Researcher: The target is a bacterial FMN-dependent NADH-azoreductase.

Target sequence: MKCLVVLSHPLKESLCSYLCQEMIKHLESKGYSITSLDLYGANFDPVLSAEERQSYYAEDFDRSQLNKELEQLVEAESLVLVFPTWWFSFPAMLKGWIDRVWAPGYAYDHDAELGAIKPRLGNLKEVKVVTMVFVLFL

Starting binder: RREIESEKVFVFPRPSKDGEPKYVVVIIVEVEVDDGDDLPEVLELLLLKLRDQIDKVVREIKER

Backbone model:
Amino acid sequence: MKCLVVLSHPLKESLCSYLCQEMIKHLESKGYSITSLDLYGANFDPVLSAEERQSYYAEDFDRSQLNKELEQLVEAESLVLVFPTWWFSFPAMLKGWIDRVWAPGYAYDHDAELGAIKPRLGNLKEVKVVTMVFVLFL
Amino acid sequence: RREIESEKVFVFPRPSKDGEPKYVVVIIVEVEVDDGDDLPEVLELLLLKLRDQIDKVVREIKER
């Protein structure tokens, strides 16, 4: 089973990064084929550009800057997101990845002969979130 | 019909300088994805559940 693990934490020696590695080891022991993406380590650009946003209305806009990321996600049968909860939500880096890869550009087939928009994530069967929050005593 | 498959919450105390423990809460949530599910809606559901679990744990810690 192909699994994409996405990590969003700026520090390699964080609890978040440690739990990510432990989750990968666990999934490998279960026979998963793991592809990992360390967003900070890869210097991923989280900002959806004006050109990308405009492409939501274009039929064949080229997303070549994200081609590798889109291929990893399209092939994934399991998606695992590992991140700290900042401000009760996804960190900006992870949210930016979601914004850029979860675009409707290829999900909306402008060729009506297919009849229905073919989902780009048709292999995906599960989403798992591993997150943490540090609680300071008030 | 989007459903949370499982929720696991772990609470770990940590030493602190003022003598009161700090806590780390680890939350693991799993969702099954059906064909044609709107994944942004799935992620919204996950965030709502995470927020709810954090609120519950924080209240329980404060009542100790």

Every structure and every effect on binding described here comes from computation, not from measurement.

The first round is I28->V, in the binder's second strand, where the isoleucine rests against the target's K128 and V130. What happens?

Modeller: The edit is predicted to be harmless but brings no gain, so the starting design remains the incumbent. Valine reaches the same target residues, which suggests that isoleucine's extra methyl group adds little.

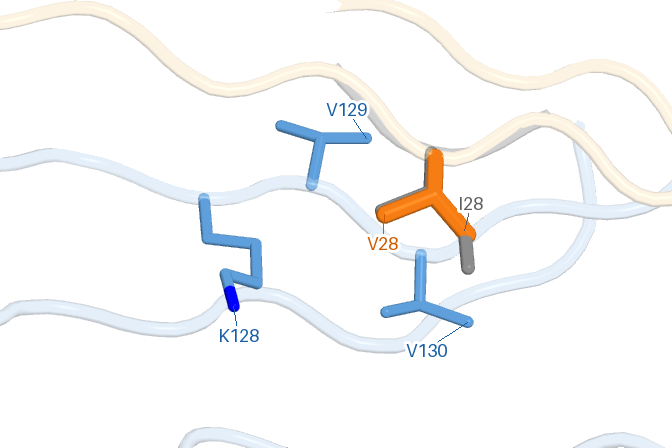
I28->V beside target K128, V129 and V130, with the old side chain gray, the new one orange and target residues blue. In every panel, a dashed line is a polar contact in that particular model; the text counts only contacts that most of the models share.

Researcher: Next door, binder I27 shares a backbone hydrogen bond with target T131. How does I27->R fare?

Modeller: It ranks worse and is dropped. The backbone bond survives and contacts appear around target V135 and L138, but binder V25 loses target V133, and binder I28 loses target K128. A long, charged side chain probably fits poorly in this largely nonpolar stretch and disturbs its neighbours.

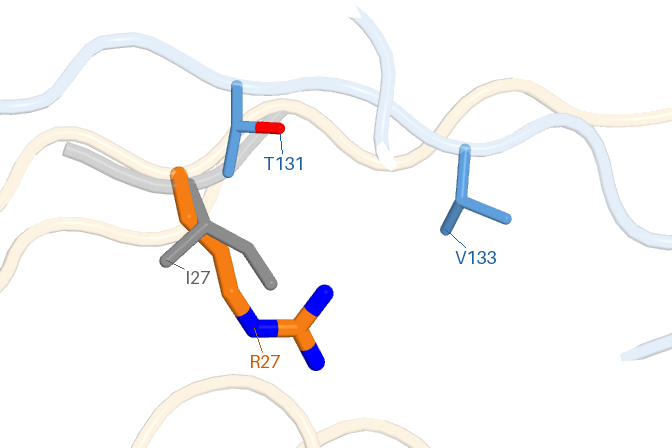
I27->R, shown with target T131 and V133.

Researcher: What about K22->R? This lysine, early in the same strand, only grazes target V135 and L136.

Modeller: The ranking hardly moves, and lysine stays. Arginine leans on target L136, and a salt bridge appears between binder E30 and target K128, but apparently neither adds enough to matter.

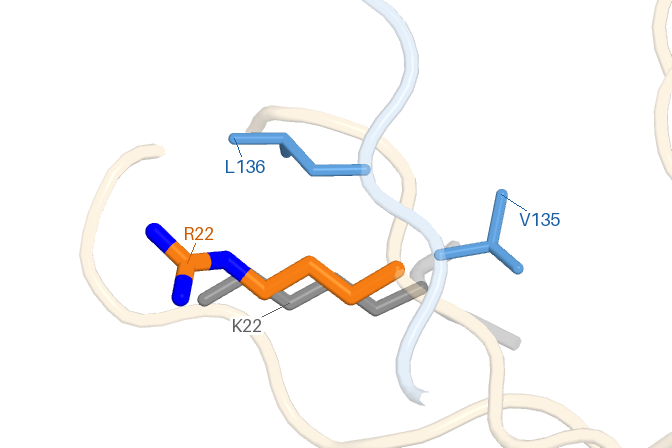
K22->R near target V135 and L136.

Researcher: The next round pairs E5->T with V31->A. Binder E5, in the first strand, has no lasting contact with the target, while V31, in the second, bonds backbone to backbone with target V127.

Modeller: Together they are predicted to be helpful, and both enter the incumbent. T5 still makes no stable contact, and A31 keeps the backbone bond. Binder V33 now meets target V127, and binder E30 forms the salt bridge with target K128. A smaller residue at 31 may let this end of the strand settle, but neither edit is tried alone, so the credit cannot be assigned.

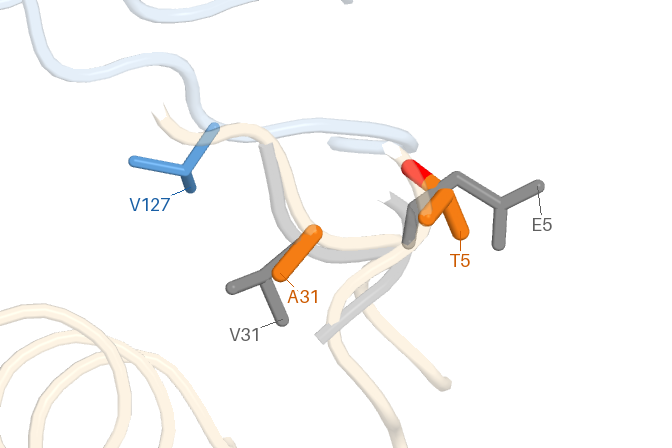
V31->A and E5->T, with target V127 drawn.

Researcher: In the binder's helix, L43 lies against target F90 and I98. What does L43->F do?

Modeller: It ranks level with the incumbent and is not kept. The ring holds those contacts and also reaches target L79 and L81. However, binder L39 loses target L79, and binder V33 loses target E126 and V127, so the gains and losses may cancel.

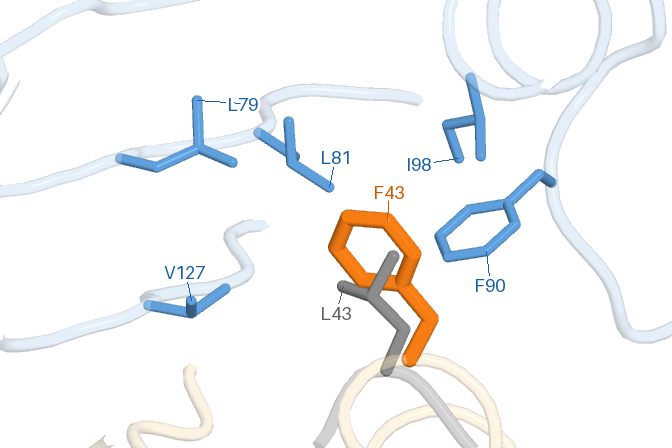
L43->F among target L79, L81, F90, I98 and V127.

Researcher: And A31->S with K62->R? Binder A31 has its backbone bond to target V127, and K62, late in the helix, touches target F137.

Modeller: This pair is predicted to be harmless, and the incumbent stands. Serine preserves the bond, as a main-chain interaction allows, while R62 has no persistent partner. Binder I54 gains target T85, but binder L39 and V42 part from target L121 and V127 respectively. Position 31 seems to accept several small side chains.

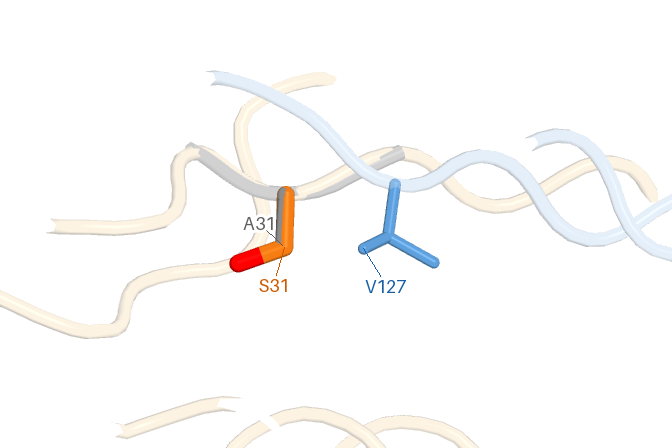
A31->S next to target V127.

Researcher: Back at binder I27, whose backbone pairs with target T131, what comes of I27->L?

Modeller: There is no real change in rank, so isoleucine remains. Leucine keeps the hydrogen bond and also nestles against T131. Set beside arginine, this suggests that nonpolar character matters more here than the exact branching.

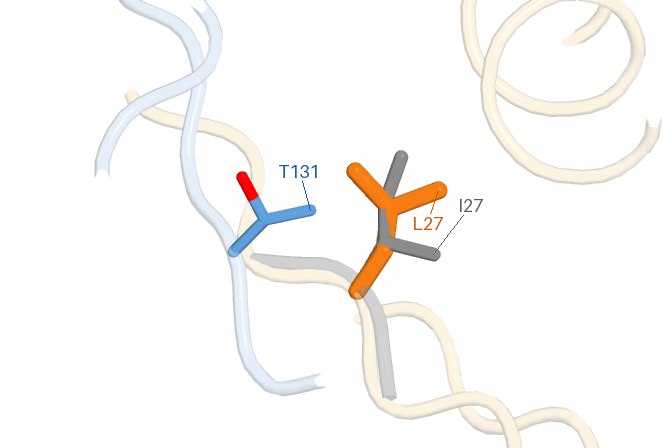
I27->L alongside target T131.

Researcher: E20->D and R51->K come together. Binder E20, in a loop, just brushes target L136. R51, in the helix, lies along target F88 and hydrogen-bonds to its backbone.

Modeller: The result is predicted to be neutral, and neither edit is carried forward. D20 remains at the fringe of L136, and K51 still touches F88 without the hydrogen bond. That bond looks dispensable, at least in this combination.

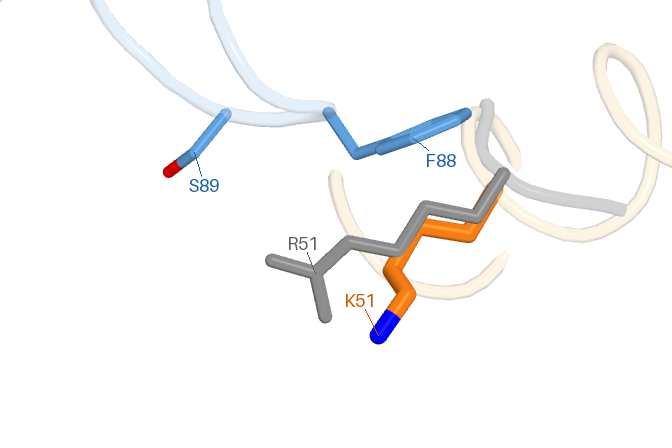
R51->K with target F88 and S89.

Researcher: K22->R returns, now on an incumbent where the lysine's backbone bonds to target V135. How does it rank here?

Modeller: About the same as the incumbent, which keeps its lysine. Arginine makes the same backbone bond and carries the same charge, probably leaving the target little to distinguish.

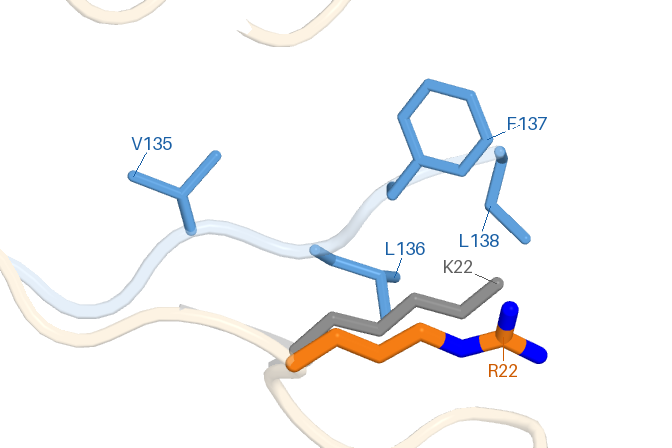
K22->R beside target V135, L136, F137 and L138.

Researcher: What of R14->K with Y23->P? Binder R14 reaches from a loop to target F134, and Y23, in the second strand, pairs its backbone with target V135.

Modeller: The combination is predicted to be harmful and is discarded. K14 still meets F134, and P23 retains a backbone bond to V135. But binder K22 loses its own bond to V135, and binder P21 leaves F134. Farther off, binder E30 no longer sits near the like-charged target E126. Proline lacks an amide hydrogen and tends to distort strands, making it the likelier culprit, though the edits are not separated.

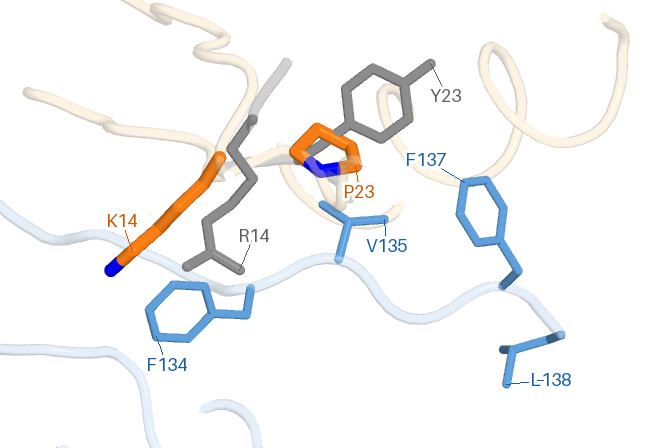
Y23->P and R14->K with target F134, V135, F137 and L138.

Researcher: Binder P21, at the start of that strand, sits against target F134 and L136. What follows from P21->S?

Modeller: The design ranks better and becomes the incumbent. S21 makes a backbone hydrogen bond with target F137. Binder E20 and K22 both settle against target L136, although K22 gives up its bond to target V135. Replacing proline frees the backbone and supplies an amide hydrogen, which plausibly lets the strand pairing run farther.

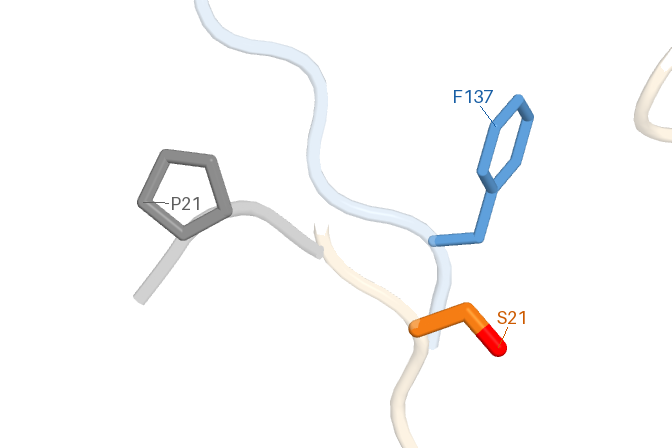
P21->S near target F137, with the old binder overlaid on the new pose.

Researcher: In the helix, binder L50 contacts target V129 and T131. How does L50->M compare?

Modeller: It is predicted to be harmless, with no advantage, so leucine stays. Methionine keeps T131 and exchanges V129 for target F83 and T85. One flexible nonpolar side chain seems to serve about as well as the other.

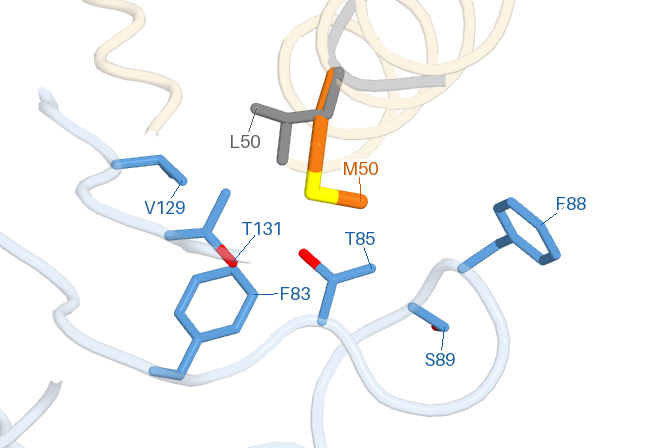
L50->M amid target F83, T85, F88, S89, V129 and T131.

Researcher: Binder E20 now rests on target L136. What is the effect of E20->R?

Modeller: That ranks worse, and glutamate is retained. Arginine touches target L138 as well as L136, while binder V24 loses target L15. Since aspartate is tolerated in the earlier pair, the charge reversal may be responsible, but the contacts give no clear explanation.

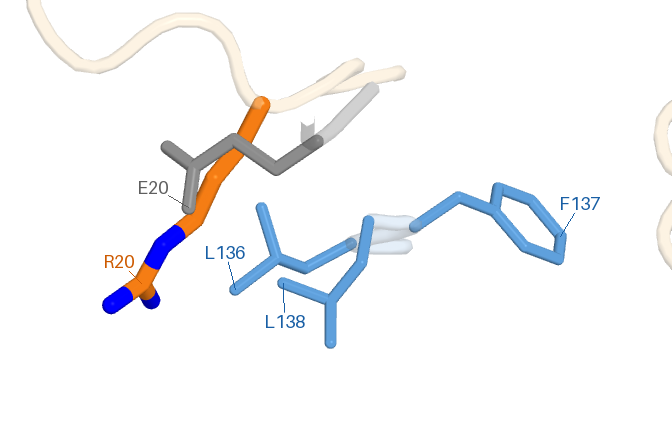
E20->R by target L136, F137 and L138.

Researcher: K62->R now comes alone, with the binder's lysine lying against target F137. What happens?

Modeller: The ranking is essentially unchanged, as is the incumbent. This time arginine holds the F137 contact, presumably because either side chain can lay its hydrocarbon stem against the ring.

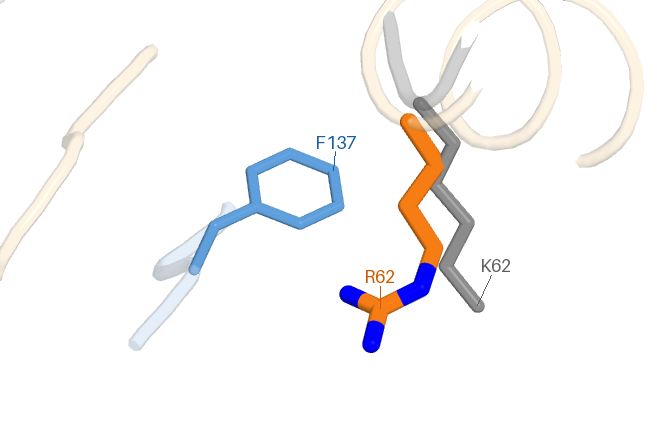
K62->R next to target F137.

Researcher: Binder D38, in the loop before the helix, makes only glancing contact with target W102. How does D38->T turn out?

Modeller: It is predicted to be helpful and joins the incumbent. Threonine sits against W102, although binder V24 loses target L15 and binder V33 loses target V127. An uncharged side chain with a methyl group probably suits the tryptophan ring better than a carboxylate, which prefers water.

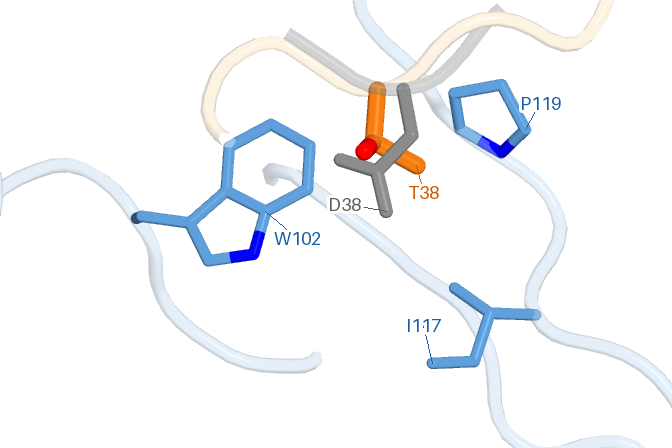
D38->T with target W102, I117 and P119.

Researcher: And I27->V, at the binder position whose backbone bonds to target T131?

Modeller: Valine ranks on a par with isoleucine and is not adopted. The bond persists, while binder E20 gains target L138 and binder V58 gains target V135. This fits a position that accepts various aliphatic residues.

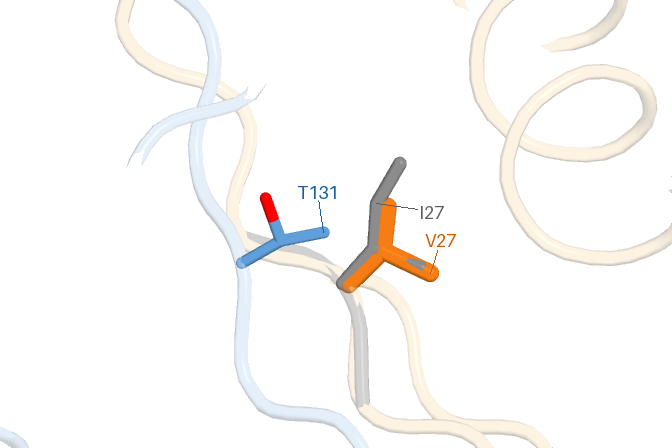
I27->V beside target T131.

Researcher: Which design is best overall?

Modeller: The one carrying E5->T, P21->S, V31->A and D38->T. It ranks far better than the start, and its interface is predicted with confidence.

Final binder: RREITSEKVFVFPRPSKDGESKYVVVIIVEAEVDDGDTLPEVLELLLLKLRDQIDKVVREIKER

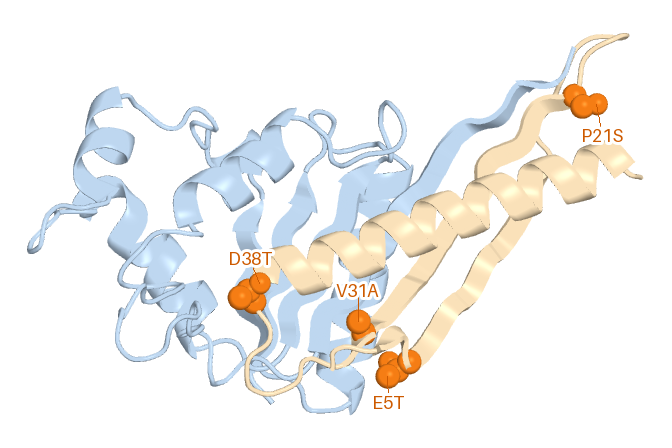
The whole final complex, with the target pale blue, the binder pale orange and side chains that differ from the start as orange spheres.

Researcher: What does this target want from a binder?

Modeller: The predictions favor a strand that pairs with the target's stretch from K125 to F137, through backbone bonds at binder positions 21, 23, 25, 27, 29, 31 and 33. Serine is preferred to proline at 21, position 27 suits an aliphatic side chain, and 31 accepts small ones.

They also favor a nonpolar helix face beside that strand. Binder L39 and P40 cover target W102, L43 meets target F90 and I98, and L46, L50 and I54 follow the target strand from V127 to V133. Binder V58, I61 and K62 gather around target F137. Just before the helix, threonine is preferred to aspartate at 38.

The changes to avoid are arginine at binder 20 or 27 and, less certainly, proline at 23. Phenylalanine at 43, methionine at 50 and swaps between lysine and arginine bring no predicted gain in binding, even where they reach new target residues.